Swapping residues in a nanobody against an Oryzias cystatin domain-containing protein

Target sequence: MSTMTWKLAFPFLAVLLAVGFGLDPEGFELVAANDPEVQTALTFAMDEYNKASSDIYLYKVTKVIRVQRKVGYQYTLTVIIARTLCKKGSVPDWCPVFMDPDKAKSYQCKFVVHNNGWLGRWVMVEQRCS

Starting nanobody (each chain is numbered sequentially): QVQLVESGGGLVQAGGSLRLSCTASGRTFRIYGMAWFRQAPGKEREFLATVSWSSGSTYYMDSVKGRFTISRDKGKNTVYLQMDSLKPEDTAVYYCTASENYSLTFAYWGQGTQVTVSS

All structures here, and all verdicts on whether a swap helps, harms or preserves binding, are computed rather than measured.

1. Is binding lost with T50I+S57I? Yes, predicted binding falls sharply, and the starting design remains the current lead. In the binder's CDR2, T50 rests against target W94 and P96, while S57 grazes target P92 and D93. The variant cannot be placed reliably. Larger, nonpolar side chains may fit poorly against this target loop, but neither swap can be blamed alone.

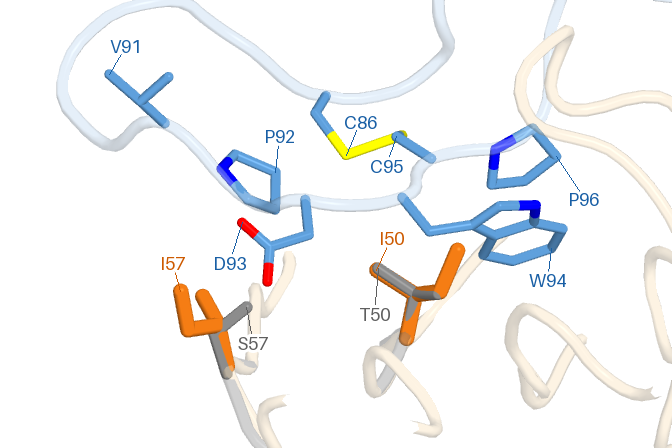
T50I+S57I overlaid on the earlier pose near target P92, D93, W94 and P96, with old side chains gray, new ones orange and target residues blue. Dashes in these pictures mark polar contacts in a single prediction; only those that persist from model to model count as bonds in the text.

2. Does the L104W variant retain less affinity than the current lead? Yes, far less is predicted. L104 in CDR3 nestles among target K60, T62, W94 and V97, and its backbone hydrogen-bonds to that of V97. Tryptophan yields no dependable complex, suggesting that its rings are too large for this space.

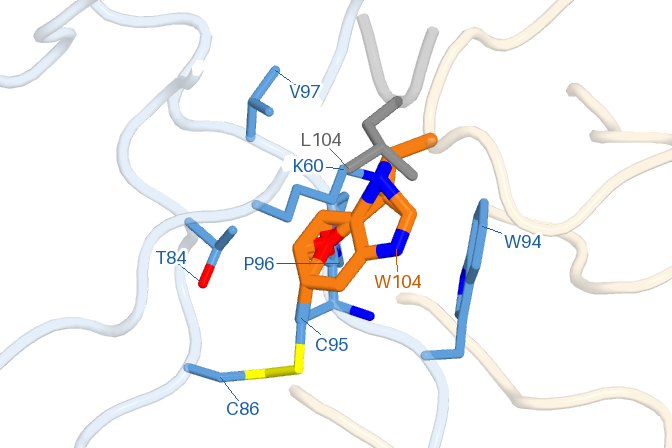
L104W beside target K60, W94 and V97.

3. Briefly, what does M34V do to binding? It improves predicted binding, and the variant becomes the current lead. Either side chain at this CDR1 position only brushes target W94, so the benefit is probably indirect. Binder A35 now meets W94, binder S99 hydrogen-bonds to it, and binder S57 settles against target D93, although binder S52 loses its hydrogen bond to D93.

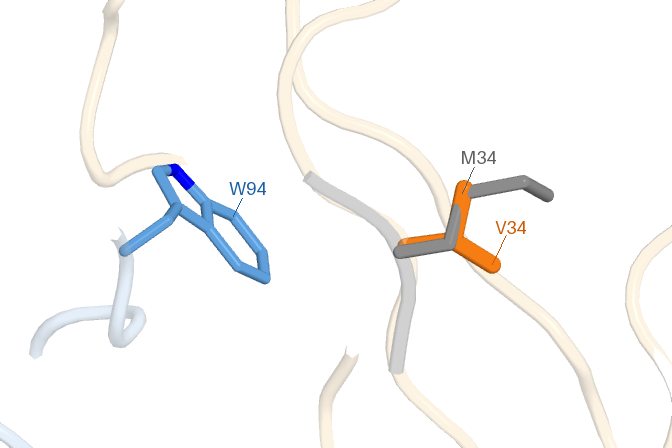
M34V near target W94.

4. Is binding lost with V34F? Yes, modelled binding declines, so valine stays. Phenylalanine makes no more contact with target W94, and the contacts just gained by binder A35, S57 and S99 disappear. A compact residue here seems to position its neighbors better.

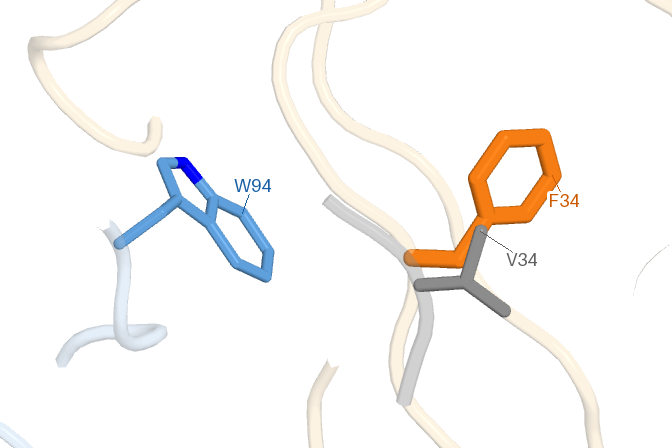
V34F near target W94.

5. Does the G33F variant have less affinity than the current lead? Yes, it is expected to have much less. G33 in CDR1 lies at the edge of target W94, and with phenylalanine no convincing binding arrangement emerges. Glycine's lack of a side chain may leave room that the target's tryptophan needs.

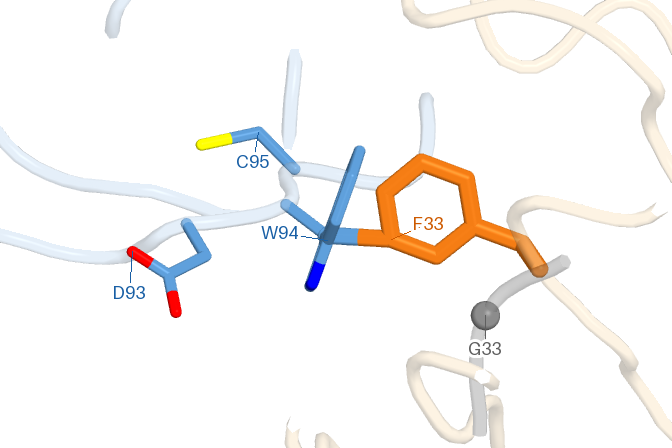
G33F beside target D93, W94 and C95.

6. In short, how does S103L affect binding? It severely impairs predicted binding. S103 in CDR3 hydrogen-bonds to target W94 through its backbone, and the leucine variant has no trustworthy placement. Leucine could offer the same backbone bond, so that contact does not explain the loss.

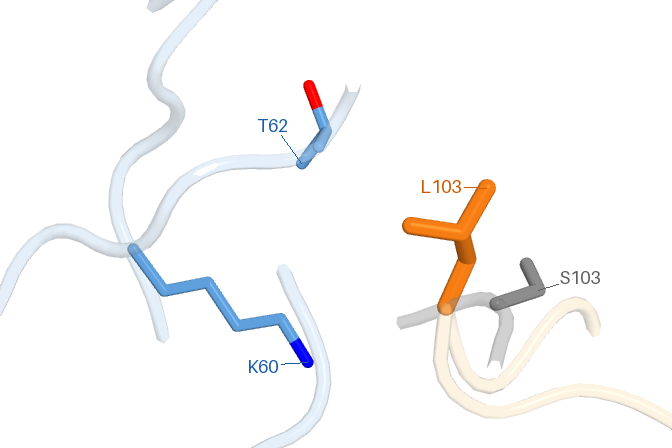
S103L near target K60 and T62.

7. Is binding lost with S99G+N101D? No, a gain is predicted, and both CDR3 swaps enter the current lead. Glycine gives up serine's hydrogen bond and packing with target W94, while D101 skims W94 where asparagine had no lasting contact. Binder A35, S103 and F106 also lose contacts with W94. These losses do not account for the improvement, and neither swap can be credited separately.

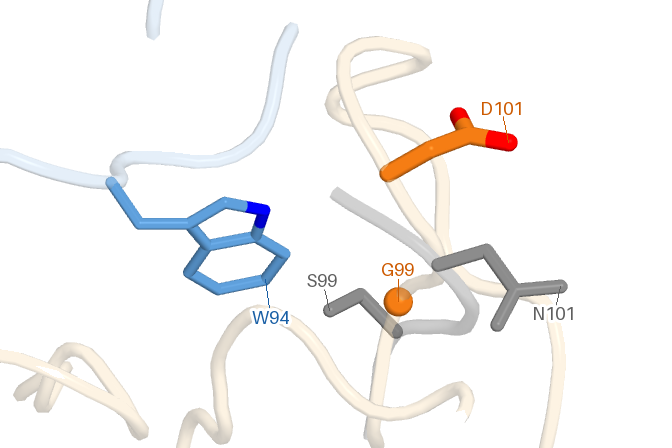
S99G+N101D around target W94.

8. Does the F106P variant retain less affinity than the current lead? No, it is predicted to hold more, and it takes over as the lead. Proline keeps this CDR3 position against target P96 and M99. Binder A35 and F37 now reach P96, and binder F47 reaches target C95. The smaller, more rigid residue may let that stretch of the target sit closer to the framework.

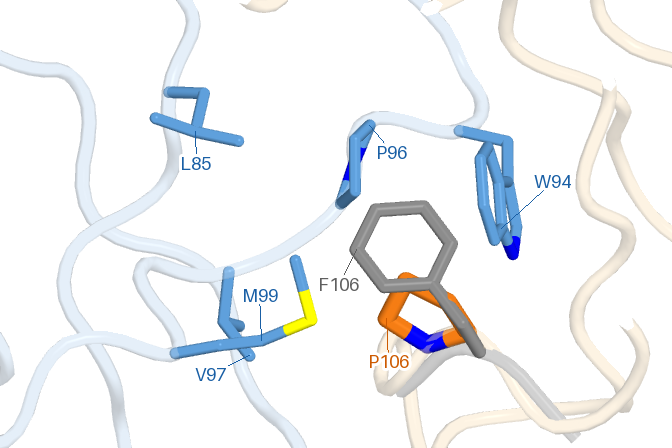
F106P beside target L85, P96 and M99.

9. Briefly, what does S55I mean for binding? There is little predicted effect, and the current lead keeps serine. In CDR2, S55 hydrogen-bonds to target D93, whereas isoleucine can only lean against it. Binder S52 picks up packing and a hydrogen bond with D93, which may compensate.

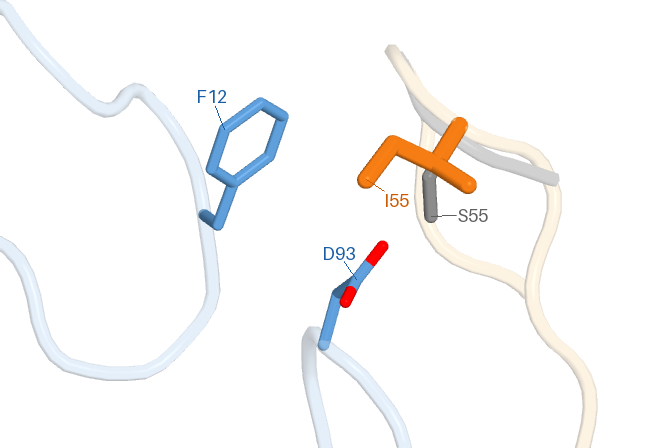
S55I near target F12 and D93, with the old binder overlaid on the new pose.

10. Is binding lost with T50N+Y59M? Yes, computed binding drops steeply. In the current lead's CDR2, T50 touches target W94 and hydrogen-bonds to its backbone. Binder Y59 lies against target C86 and P92 and hydrogen-bonds to the backbone of target K87. The variant finds no reliable fit, perhaps because this mix of packing and backbone bonding is disturbed, though each swap's share is unknown.

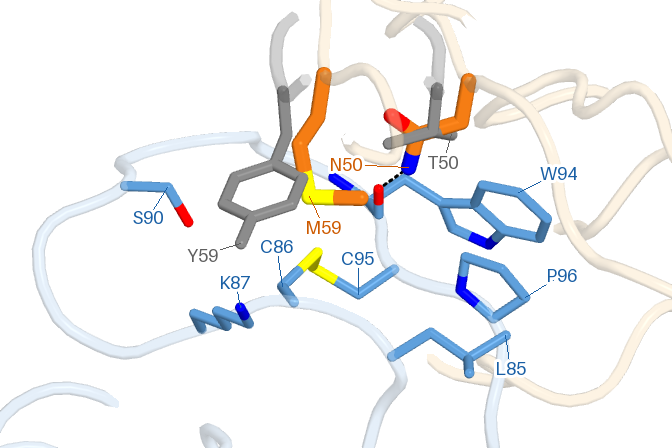
T50N+Y59M beside target C86, K87 and W94.

11. Does the Y59N variant have less affinity than the current lead? Yes, its predicted affinity is lower. Asparagine keeps the contacts with target C86, K87 and P92 and adds hydrogen bonding to target S90, while binder S52 and T58 also gain bonds. However, binder F47 loses its packing with target C95, as does binder T50 with target W94. Extra polar contacts apparently cannot replace the fit that tyrosine supports.

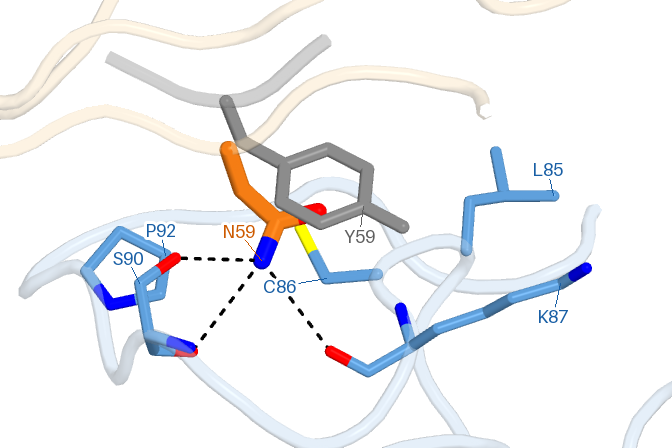
Y59N among target C86, K87, S90 and P92.

12. In short, how does Y59V+P106F affect binding? It greatly impairs modelled binding, leaving no credible complex. Valine removes the tyrosine that meets target C86, K87 and P92, while phenylalanine undoes round 8 beside target P96 and M99. Both plausibly hurt, but this round cannot separate them.

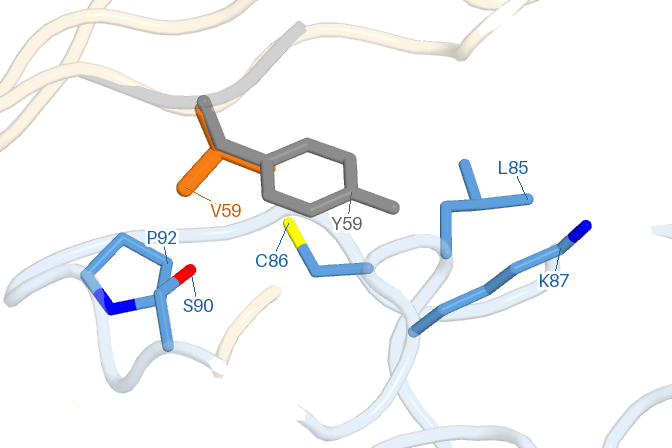
Y59V overlaid on the earlier pose near target C86, K87 and P92.

13. Is binding lost with S55Y? No, it is predicted to be roughly preserved, and the current lead stands. Like isoleucine, tyrosine trades the hydrogen bond to target D93 for packing, and binder S52 bonds to D93 instead. Binder T50 loses its bond to the backbone of target W94. Position 55 appears to have room for bulk without profiting from it.

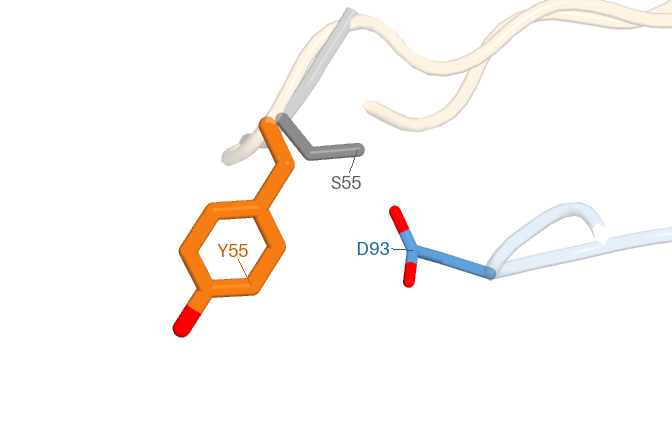
S55Y beside target D93.

14. Does the G99L variant retain less affinity than the current lead? Yes, it is expected to retain less. Where glycine hardly reaches target W94, leucine presses on W94, C95 and P96, and binder Y32 and S52 gain hydrogen bonds to W94. Yet binder T50 loses its hold on W94, and binder A35 parts from P96. The added bulk may push the target loop out of a better position.

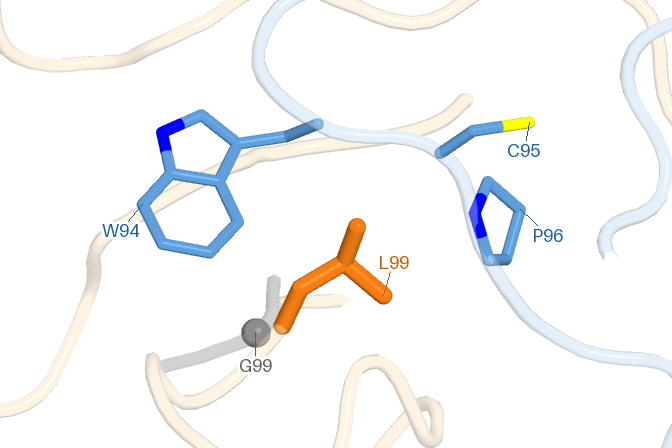
G99L beside target W94, C95 and P96.

15. Briefly, what does G33M do to binding? It weakens predicted binding. Methionine meets target W94 more fully than glycine, and binder S103 regains its backbone bond to W94. In exchange, binder T50 loses its bond there, and binder A35 and F47 lose target P96 and C95, respectively. As with phenylalanine, crowding is a likely cause.

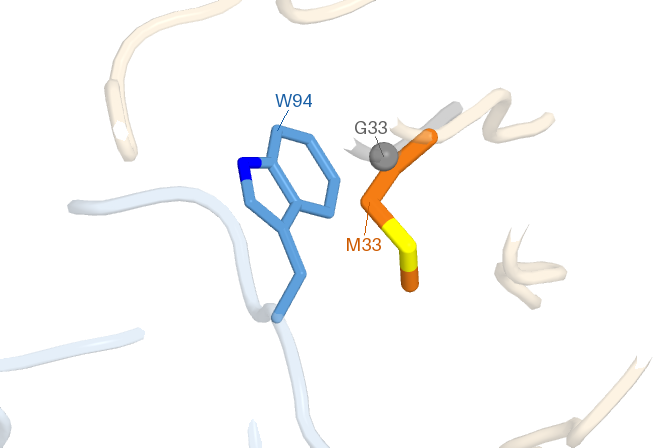
G33M beside target W94.

16. Is binding lost with Y59T? Yes, computed binding declines. Threonine touches target C86 and S90 but lacks tyrosine's packing with target P92 and its bond to target K87. Binder S57 also loses its bond to the backbone of target D93, although binder S52 gains contact with D93. Again, a shorter side chain seems a poor substitute for the aromatic ring.

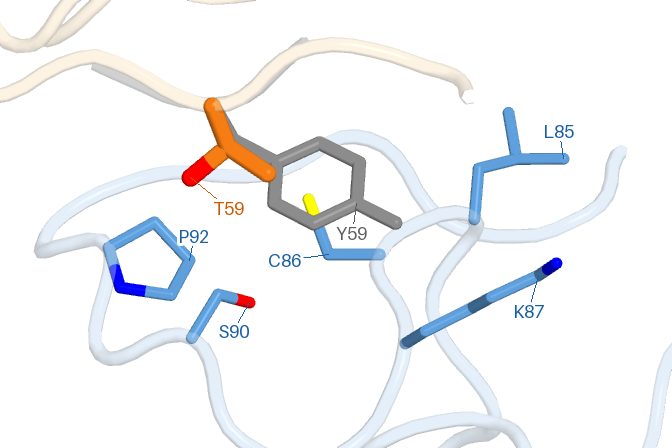
Y59T among target C86, K87, S90 and P92.

17. Does the Y102K variant have less affinity than the current lead? No, about the same is predicted, and the swap is not kept. Y102 in CDR3 hydrogen-bonds to target Q39 and rests on target V61 and T62. Lysine loses the bond and only grazes V61 and T62, which suggests that this patch contributes little.

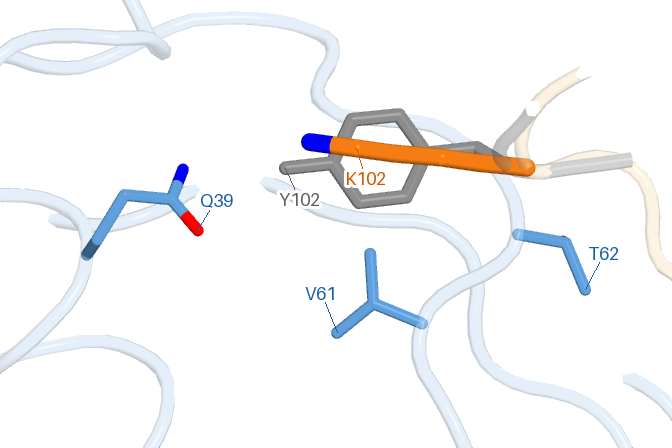
Y102K near target Q39, V61 and T62.

The best design overall carries M34V+S99G+N101D+F106P and is predicted to bind far better than the start, with a confidently modelled interface.

Its sequence: QVQLVESGGGLVQAGGSLRLSCTASGRTFRIYGVAWFRQAPGKEREFLATVSWSSGSTYYMDSVKGRFTISRDKGKNTVYLQMDSLKPEDTAVYYCTAGEDYSLTPAYWGQGTQVTVSS

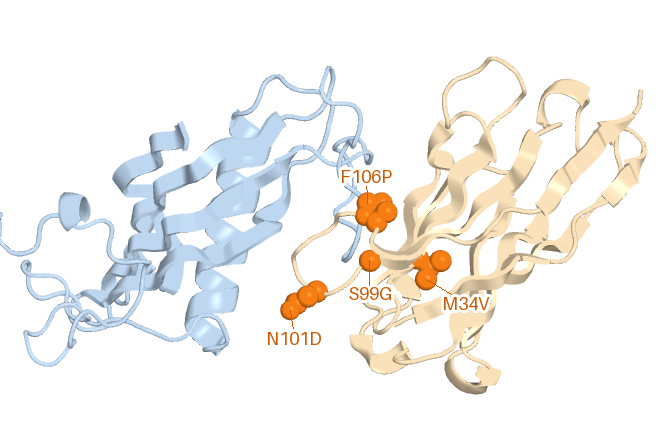
The whole final complex, with the target pale blue, the binder pale orange and the side chains changed from the start as orange spheres.

What does this target want from a binder? The predictions favor a close fit around the target's loop residues from L85 to M99, especially W94 and P96. The binder's framework aromatics F37, F47 and W109, together with A35 and P106, supply a nonpolar surface for target L85, P96 and M99. In CDR2, the small hydroxyl-bearing T50 and S57 bond to the target's backbone, though they were only changed in paired swaps, and tyrosine is preferred at 59. In CDR3, leucine at 104 combines packing with a backbone bond to target V97.

The predictions also favor leaving space, with glycine at binder positions 33 and 99, valine at 34 and proline at 106. Binder positions 55 and 102 tolerate the swaps tried, and the separate value of D101 is unknown. The changes to avoid are added bulk at binder positions 33, 34, 99, 103 and 104, and a shorter side chain at 59, even when the swap brings new contacts.